Interviewer: A phenylalanine on a strand is the lone aromatic residue in this site on HypA, a hydrogenase maturation factor from Mobiluncus.

The target sequence is: MHELALARSIFRIADRAAAGRAVSTIYLDVGVLRQVVPDALDFAWGCMSRQSENLARSKLRINLVSAVITCEECGADTPIDDNLIFACATCNSTRYHVKTGEEFILTEMDVS

The starting antibody Fv is: VH: EVTLKESGPALVKPTQTLTLTCTFSGFSLKTSIVGLGWIRQPPGKALEWLANIDYKDKKRYNPSLKNRLTISKDTSKNQVVLTMTNMDPVDTATYYCARVLLFIPYVWGQGTMVTVSS VL: DIQMTQSPSSLSASVGDRVTITCLASEDLEGLLAWYQQKPGKAPKLLIYAGVFFMSGVPSRFSGSGSGTDYTLTISSLQPEDFATYYCQQAYNEHVTFGGGTKVEIK

Modelled complex:
């Protein structure tokens, strides 16, 4: 399962970073284009986190980051919504780069 | 939004002590495992880690420079200070502060150039 | 201390080329390795760490792979903005060490 592999990667960093302290919250920025299902990641974390006394009571705080493209022709930013149309809203070009929406970042952890 | 700004002298004479201040915003060094670190880069050369400090005031130093470095924080001012003693021309570099998670500097300041010469 | 040997020290490539940069560690890092891009006159920018974590704005053509002591950064189709110096960094222990860098130049 894709989310289980992601949870294992989070666990590896979080357990080392905890350094014997109890973790309450793990903060993630997750781009919507990563195709991560938040409920599935939460479930996978529940399974993975039980392997550490320091992480067993921890929860993920997932901040979904919306997709924005920048046009290579005119420089305008275009938000990408549920229609998933990857073209500049200003000039209709399909030459773009993704500004946001592809990140997967562990940003912070709260400990007790 | 996280920001970090290095400040300090641009020119230091050999044997003097360098003091650099990193002023930061957008995060706290009180309650998070996120820390702040210092990295330098001599002109045209590779990156070299100097020191880290975390929210519990745990301090970590590059072993080759440990006797010359002191890192401290003032969380009321959102500042971290690095002191490096007995400066030498080989210490000429751009000095960066960075927000660090565990041992990964993932948000960097723009850096400040320090030249050591007589 | 963990020594990081980065190769090549420089390479020349054309737009569209597949570029591979290697980082060898003197000890097992258990996947805890980071990759940075640095353009002249700018601070380094973190791209990827621990193989799965990607910073905002990092294009999908960048990927990190490897395990144990051997790690690779791959750029699948080099773009003009990718000409820069790349550094690896071990995040396994507190005595942080960087690779010597790989300069990617236009051919």

How should we read its mutants?

Designer: None is made or assayed, so every structure and outcome is a computed prediction. H: and L: mark the binder's heavy and light chains, and unprefixed residues belong to the target. Numbering is sequential along each chain. We compare each mutant with the current lead, initially the starting Fv.

Interviewer: Is H:I33L with H:V34L and L:S56D bad news for binding?

Designer: Yes, very bad news in the prediction. H:Ile33 nestles against Ala17, Met109 and Val111, H:Val34 touches Glu108, and L:Ser56 hydrogen-bonds to Glu103. The mutant has no reliable pose. The leucines may fit poorly, or the aspartate may repel Glu103.

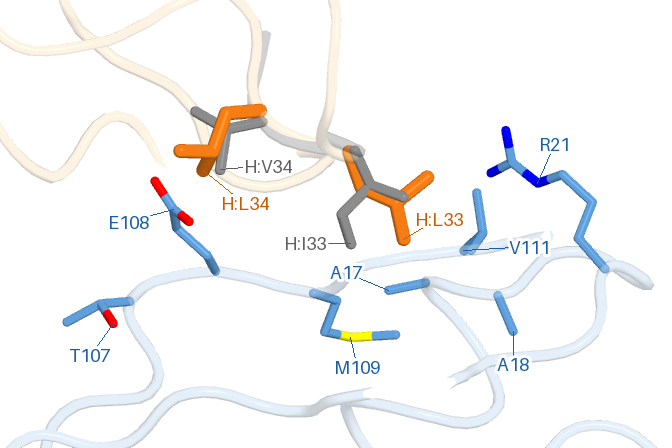
H:I33L and H:V34L near Ala17, Glu108 and Met109, with old side chains gray, new ones orange and target residues blue. Throughout, dashed lines are the polar contacts of just the one model drawn; a bond that most other predictions lack is treated as absent in the text.

Interviewer: What would you anticipate from H:S32N with L:Y92H?

Designer: Essentially no change in predicted binding, so the lead stays. H:Asn32 preserves serine's hydrogen bond to Glu108. L:His92 keeps the backbone bond to Arg16 but loses tyrosine's packing there, perhaps offset by a new salt bridge from L:Glu30 to that arginine.

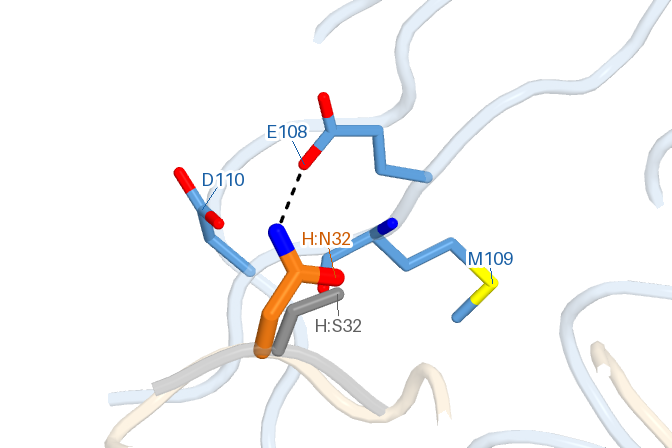
H:S32N beside Glu108, Met109 and Asp110.

Interviewer: Is H:S32F with L:M55V worse at binding than the current lead?

Designer: Yes, it is predicted to be far worse. H:Ser32 bonds to Glu108 and L:Met55 rests on Ile105, whereas the mutant cannot be placed with confidence. Phenylalanine may crowd the strand, or valine may fall short of Ile105.

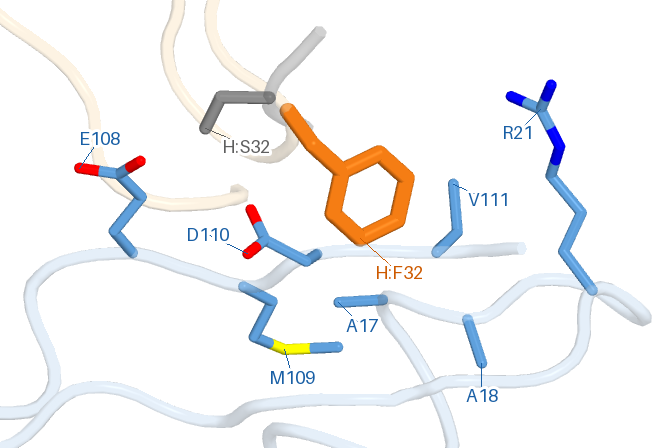
H:S32F near Glu108, Met109 and Asp110.

Interviewer: Does H:S32T with H:L102G spell bad news?

Designer: No, very good news for predicted binding, and this becomes the lead. H:Thr32 gives up the Glu108 hydrogen bond, and H:Gly102 only grazes Ala17, where leucine pressed against Arg16 and Ala17. Meanwhile L:Leu32 gains packing on Arg12, and L:Ala50 on Ile13. Removing bulk from CDR-H3 may let the light chain settle against the helix, though neither substitution is assessed alone.

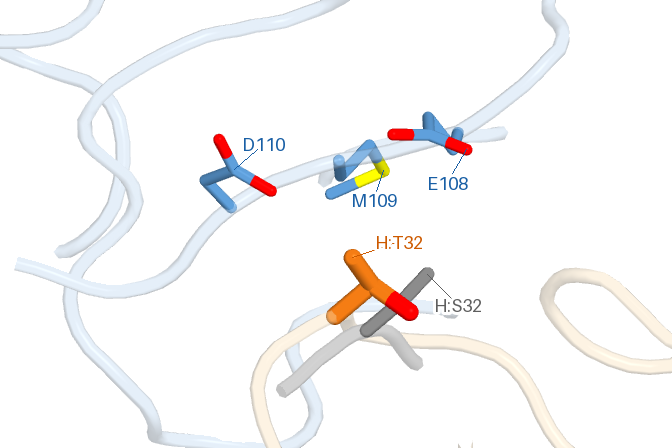
H:S32T beside Glu108, Met109 and Asp110.

Interviewer: What do you expect from H:T31S with H:R99G?

Designer: A steep decline in computed binding. H:Thr31 merely brushes Asp110, but H:Arg99 forms a salt bridge with Glu108 and bonds to the Thr107 backbone. No dependable pose emerges, plausibly because glycine cannot replace that long, charged reach to the strand.

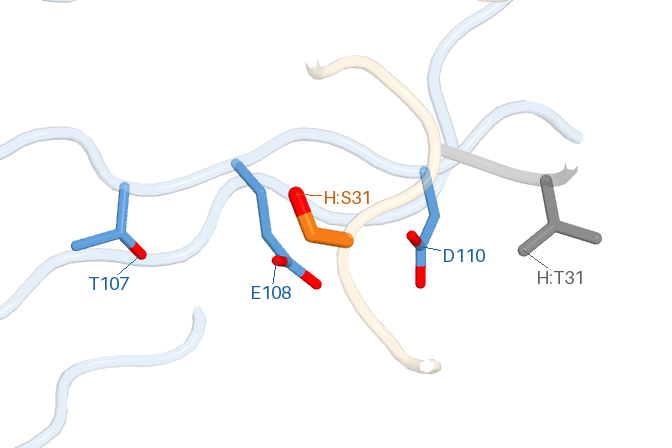
H:T31S, laid onto the earlier design's pose, near Thr107, Glu108 and Asp110.

Interviewer: Is the H:I33W, H:Y55W and H:Y106N mutant a weaker binder than the lead?

Designer: Yes, far weaker by prediction. In the lead, H:Ile33 fits between helix and strand, H:Tyr55 lies against Arg21 and Val111, and H:Tyr106 bonds to the backbone of Leu106 and Thr107. The mutant's placement is uncertain. Two tryptophans may overfill the space, while asparagine may not reach the strand.

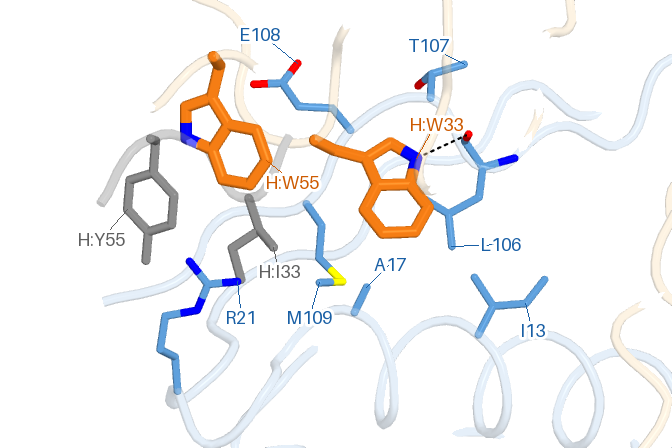
H:I33W and H:Y55W near Ala17, Arg21 and Met109.

Interviewer: Are H:R99N, L:F53W and L:Y92D together bad news?

Designer: Yes, modelled binding falls sharply. They replace the arginine paired with Glu108, the tyrosine against Arg16, and L:Phe53, which sits among Ser9, Ile10, Ile13, Phe104 and Ile105. Tryptophan may be too large for that pocket, but with three substitutions and no trustworthy pose, the cause stays open.

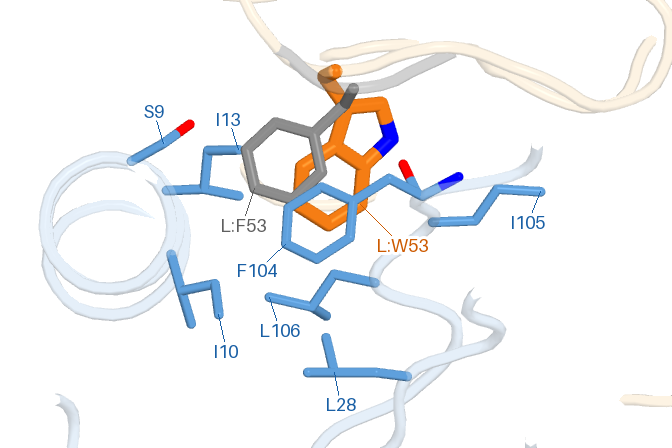
L:F53W among Ile10, Ile13, Phe104 and Ile105.

Interviewer: What would H:I33Y with H:Y55V do?

Designer: Predicted binding declines. H:Tyr33 only skims Met109, losing isoleucine's packing and its backbone hydrogen bond to that residue. H:Val55 lets go of Arg21 and Val111. This patch seems to suit a compact hydrophobic side chain with a ring beside it.

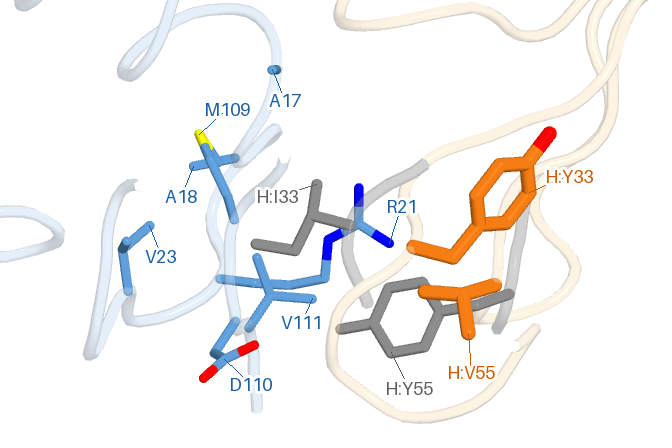
H:I33Y and H:Y55V near Arg21, Met109 and Val111.

Interviewer: Does H:D54Q with L:Y49F bind worse than the current lead?

Designer: Yes, far worse in the prediction. H:Asp54 pairs with Arg21, while the framework residue L:Tyr49 touches Ile13 and bonds to the Leu106 backbone. The mutant lacks a convincing pose. Losing either the charge or the hydroxyl could be responsible.

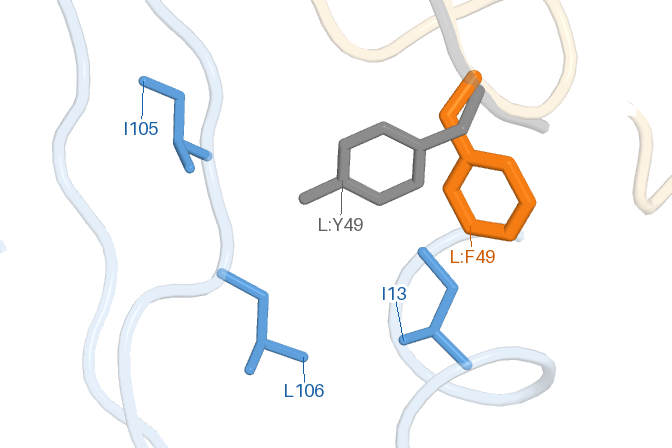
L:Y49F beside Ile13, Ile105 and Leu106.

Interviewer: Is L:E30I with L:F54W bad news?

Designer: Yes, very bad news for computed binding. L:Ile30 forfeits glutamate's salt bridge to Arg16 and hardly reaches Arg12. L:Trp54 retains the backbone pairing with Phe104, but neighbouring L:Phe53 loses Ile13. Both the missing charge and a disturbed CDR-L2 may contribute.

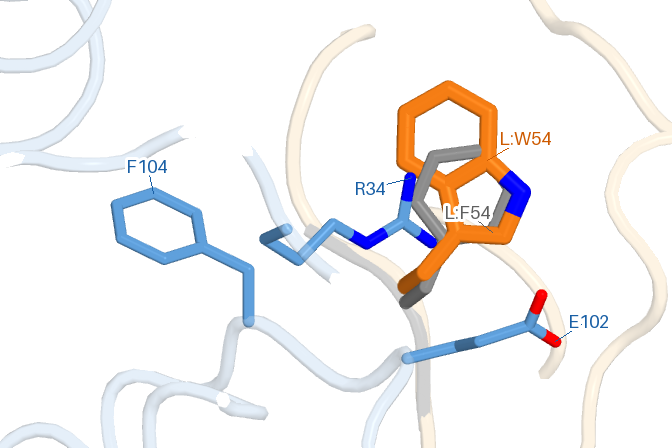
L:F54W near Arg34, Glu102 and Phe104.

Interviewer: What outcome would you anticipate for L:F53L with L:Y92L?

Designer: A large predicted decline. One ring leaves the pocket between helix and strand, and the other leaves Arg16, where it supplies packing and hydrogen bonding. The new arrangement is unresolved, but leucine offers neither a flat face nor a hydroxyl, which may matter here.

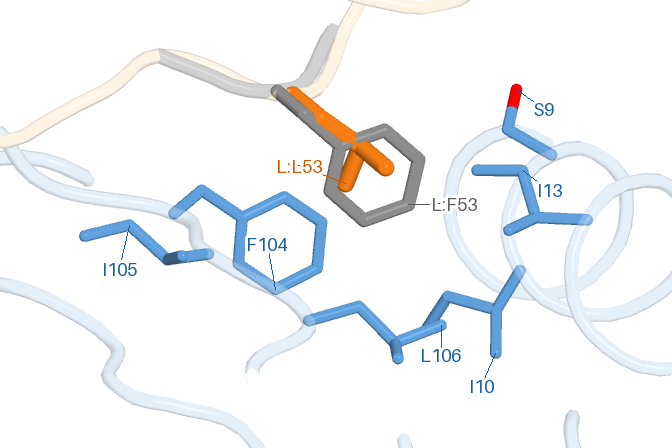
L:F53L among Ser9, Ile10, Ile13 and Phe104.

Interviewer: Is L:F53L worse than the lead when paired with H:Y55L instead?

Designer: Yes, predicted binding is worse, though less severely. L:Leu53 keeps Ile13 and Phe104 but loses Ser9, Ile10 and Ile105, suggesting an underfilled pocket. H:Leu55 loses Arg21 and scarcely meets Val111, and the bond from L:Tyr49 to Leu106 also disappears.

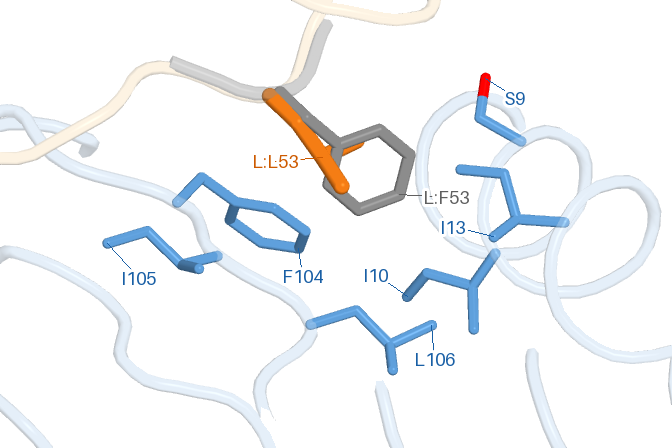
L:F53L near Ile13, Phe104, Ile105 and Leu106.

Interviewer: Would L:M55K with L:N93E be bad news?

Designer: Yes, expected binding drops a long way. L:Met55 covers Ile105, whereas L:Asn93 has no lasting target contact. There is no secure pose to inspect, but putting lysine's charge against a hydrophobic side chain is a plausible cost.

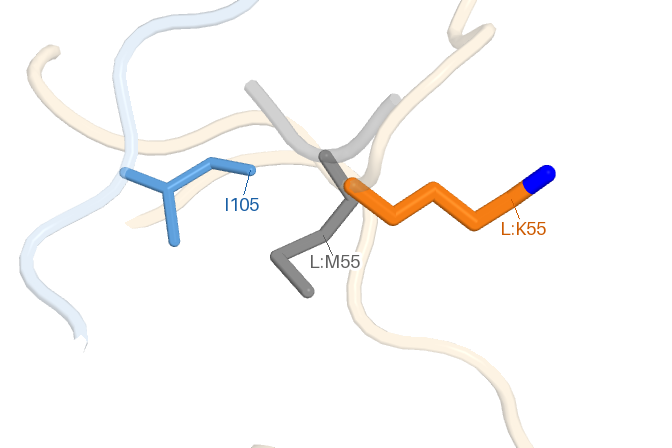
L:M55K beside Ile105.

Interviewer: What should follow from L:Y49V with L:F53V?

Designer: A major decline in modelled binding. Both original rings lean on Ile13, and the tyrosine also bonds to the Leu106 backbone. The mutant finds no clear placement, probably because short valines cannot span the gap between helix and strand.

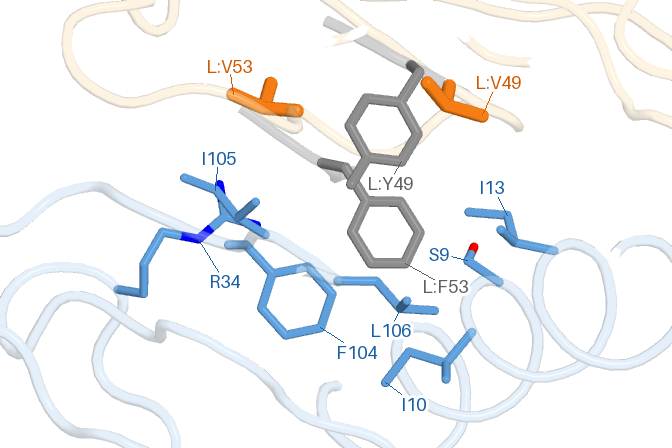
L:Y49V and L:F53V near Ile13, Phe104 and Leu106.

Interviewer: Is the H:K59N, L:G31E and L:N93D mutant worse than the current lead?

Designer: No, it is predicted to bind better, and all three substitutions carry forward. Where glycine made no steady contact, L:Glu31 forms a salt bridge with Arg12 on the helix. The other two positions stay off the target before and after. The bridge is the likeliest explanation, although all three make the binder more negative, which may suit the site's arginines.

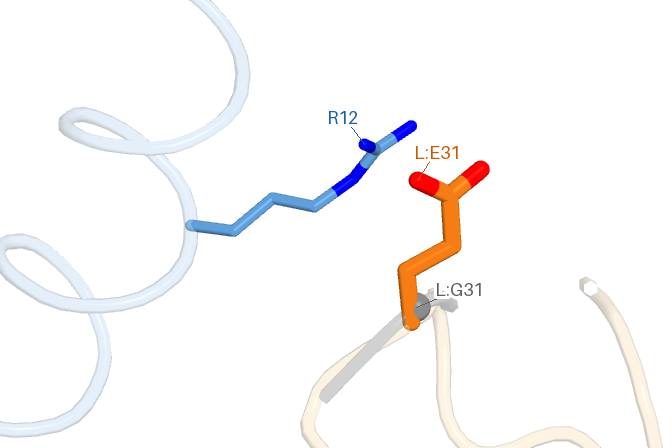
L:G31E beside Arg12.

Interviewer: Is H:D54K with L:Y92E bad news?

Designer: Yes, very bad news for predicted affinity. L:Glu92 keeps the backbone bond and packing with Arg16 and adds a salt bridge. However, H:Lys54 loses aspartate's bridge to Arg21 and brings like charges together, which may outweigh that gain.

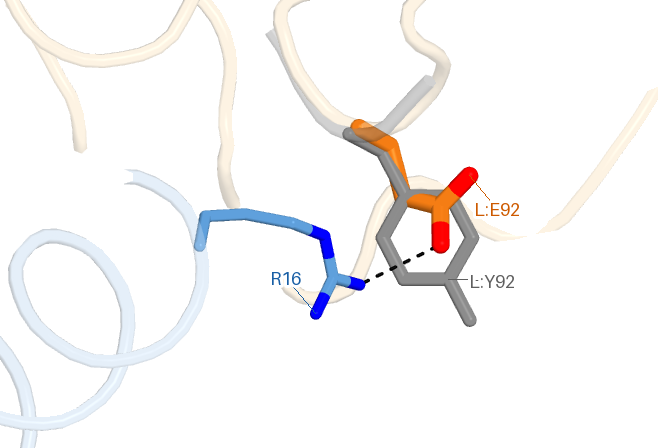
L:Y92E beside Arg16.

Interviewer: What would you expect of L:Y49M, L:F54Y and L:S56R?

Designer: A decline in computed binding. L:Arg56 trades serine's hydrogen bond for salt bridges with Glu103 and Asp29, and L:Tyr54 keeps the backbone pairing with Phe104. But L:Met49, while still touching Ile13, loses the Leu106 bond. L:Ala50 also slips off Ile13, and L:Val52 off Phe104. The added charge pairs apparently cannot repay a looser fit.

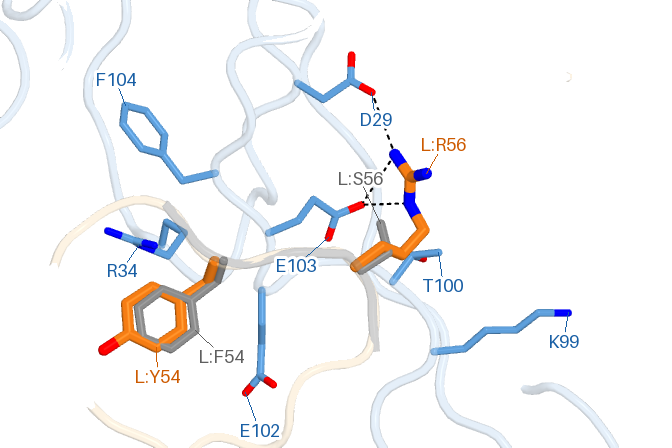
L:S56R and L:F54Y near Asp29, Glu103 and Phe104.

Interviewer: Does H:R60S with H:P105I bind worse than the lead?

Designer: No, better by prediction, and it becomes the lead. H:Arg60 only grazed Ala19, and H:Pro105 had no steady target contact. Neither replacement engages the target, and H:Val34 loses its packing on Glu108, so the contacts do not explain the gain.

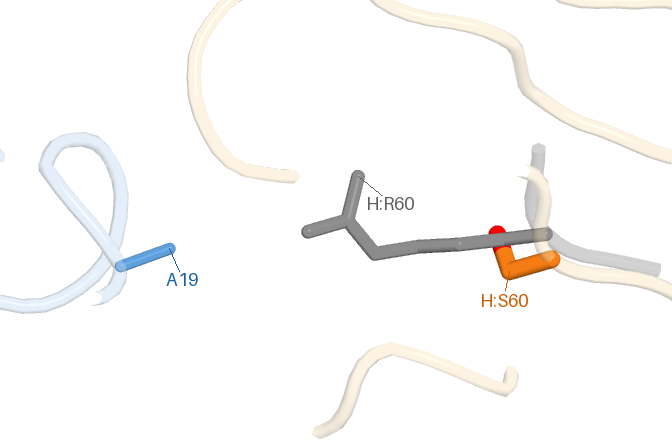
H:R60S near Ala19.

Interviewer: Which design comes out best overall?

Designer: That one, with predicted binding far better than the start. It carries H:S32T, H:K59N, H:R60S, H:L102G, H:P105I, L:G31E and L:N93D.

Its sequence is: VH: EVTLKESGPALVKPTQTLTLTCTFSGFSLKTTIVGLGWIRQPPGKALEWLANIDYKDKNSYNPSLKNRLTISKDTSKNQVVLTMTNMDPVDTATYYCARVLGFIIYVWGQGTMVTVSS VL: DIQMTQSPSSLSASVGDRVTITCLASEDLEELLAWYQQKPGKAPKLLIYAGVFFMSGVPSRFSGSGSGTDYTLTISSLQPEDFATYYCQQAYDEHVTFGGGTKVEIK

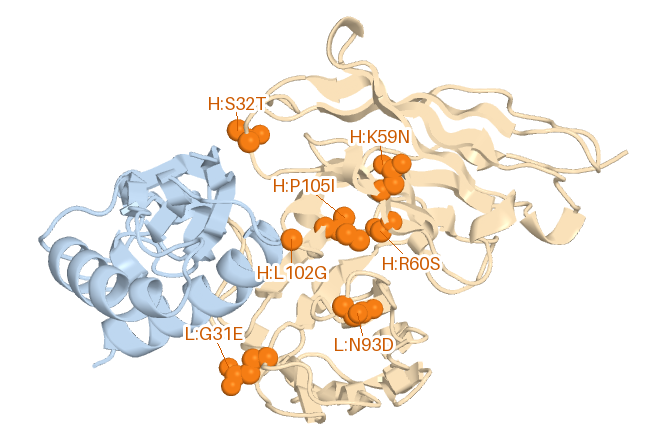
The whole final complex, with the target pale blue, the binder pale orange and side chains that differ from the start as orange spheres.

Interviewer: What does this target want from a binder?

Designer: The predictions favor a close hydrophobic fit between helix and strand: phenylalanine at L:53, methionine at L:55, isoleucine at H:33 and tyrosine at H:55. They also favor hydrogen bonds to the strand's backbone, from the main chain of H:Ile33 and L:Phe54 and from L:Tyr49, H:Tyr106 and H:Arg99. Around this core, acidic side chains suit the arginines, with H:Asp54 facing Arg21 and L:Glu31 facing Arg12, while L:Tyr92 lies against Arg16. A small residue at H:102 appears helpful.

Because the substitutions come in groups, these individual preferences are inferences. The predictions argue against resizing the core side chains, placing a charge against Ile105, removing the acids at H:54 and L:30, or giving up backbone bonds and snug packing for an extra salt bridge.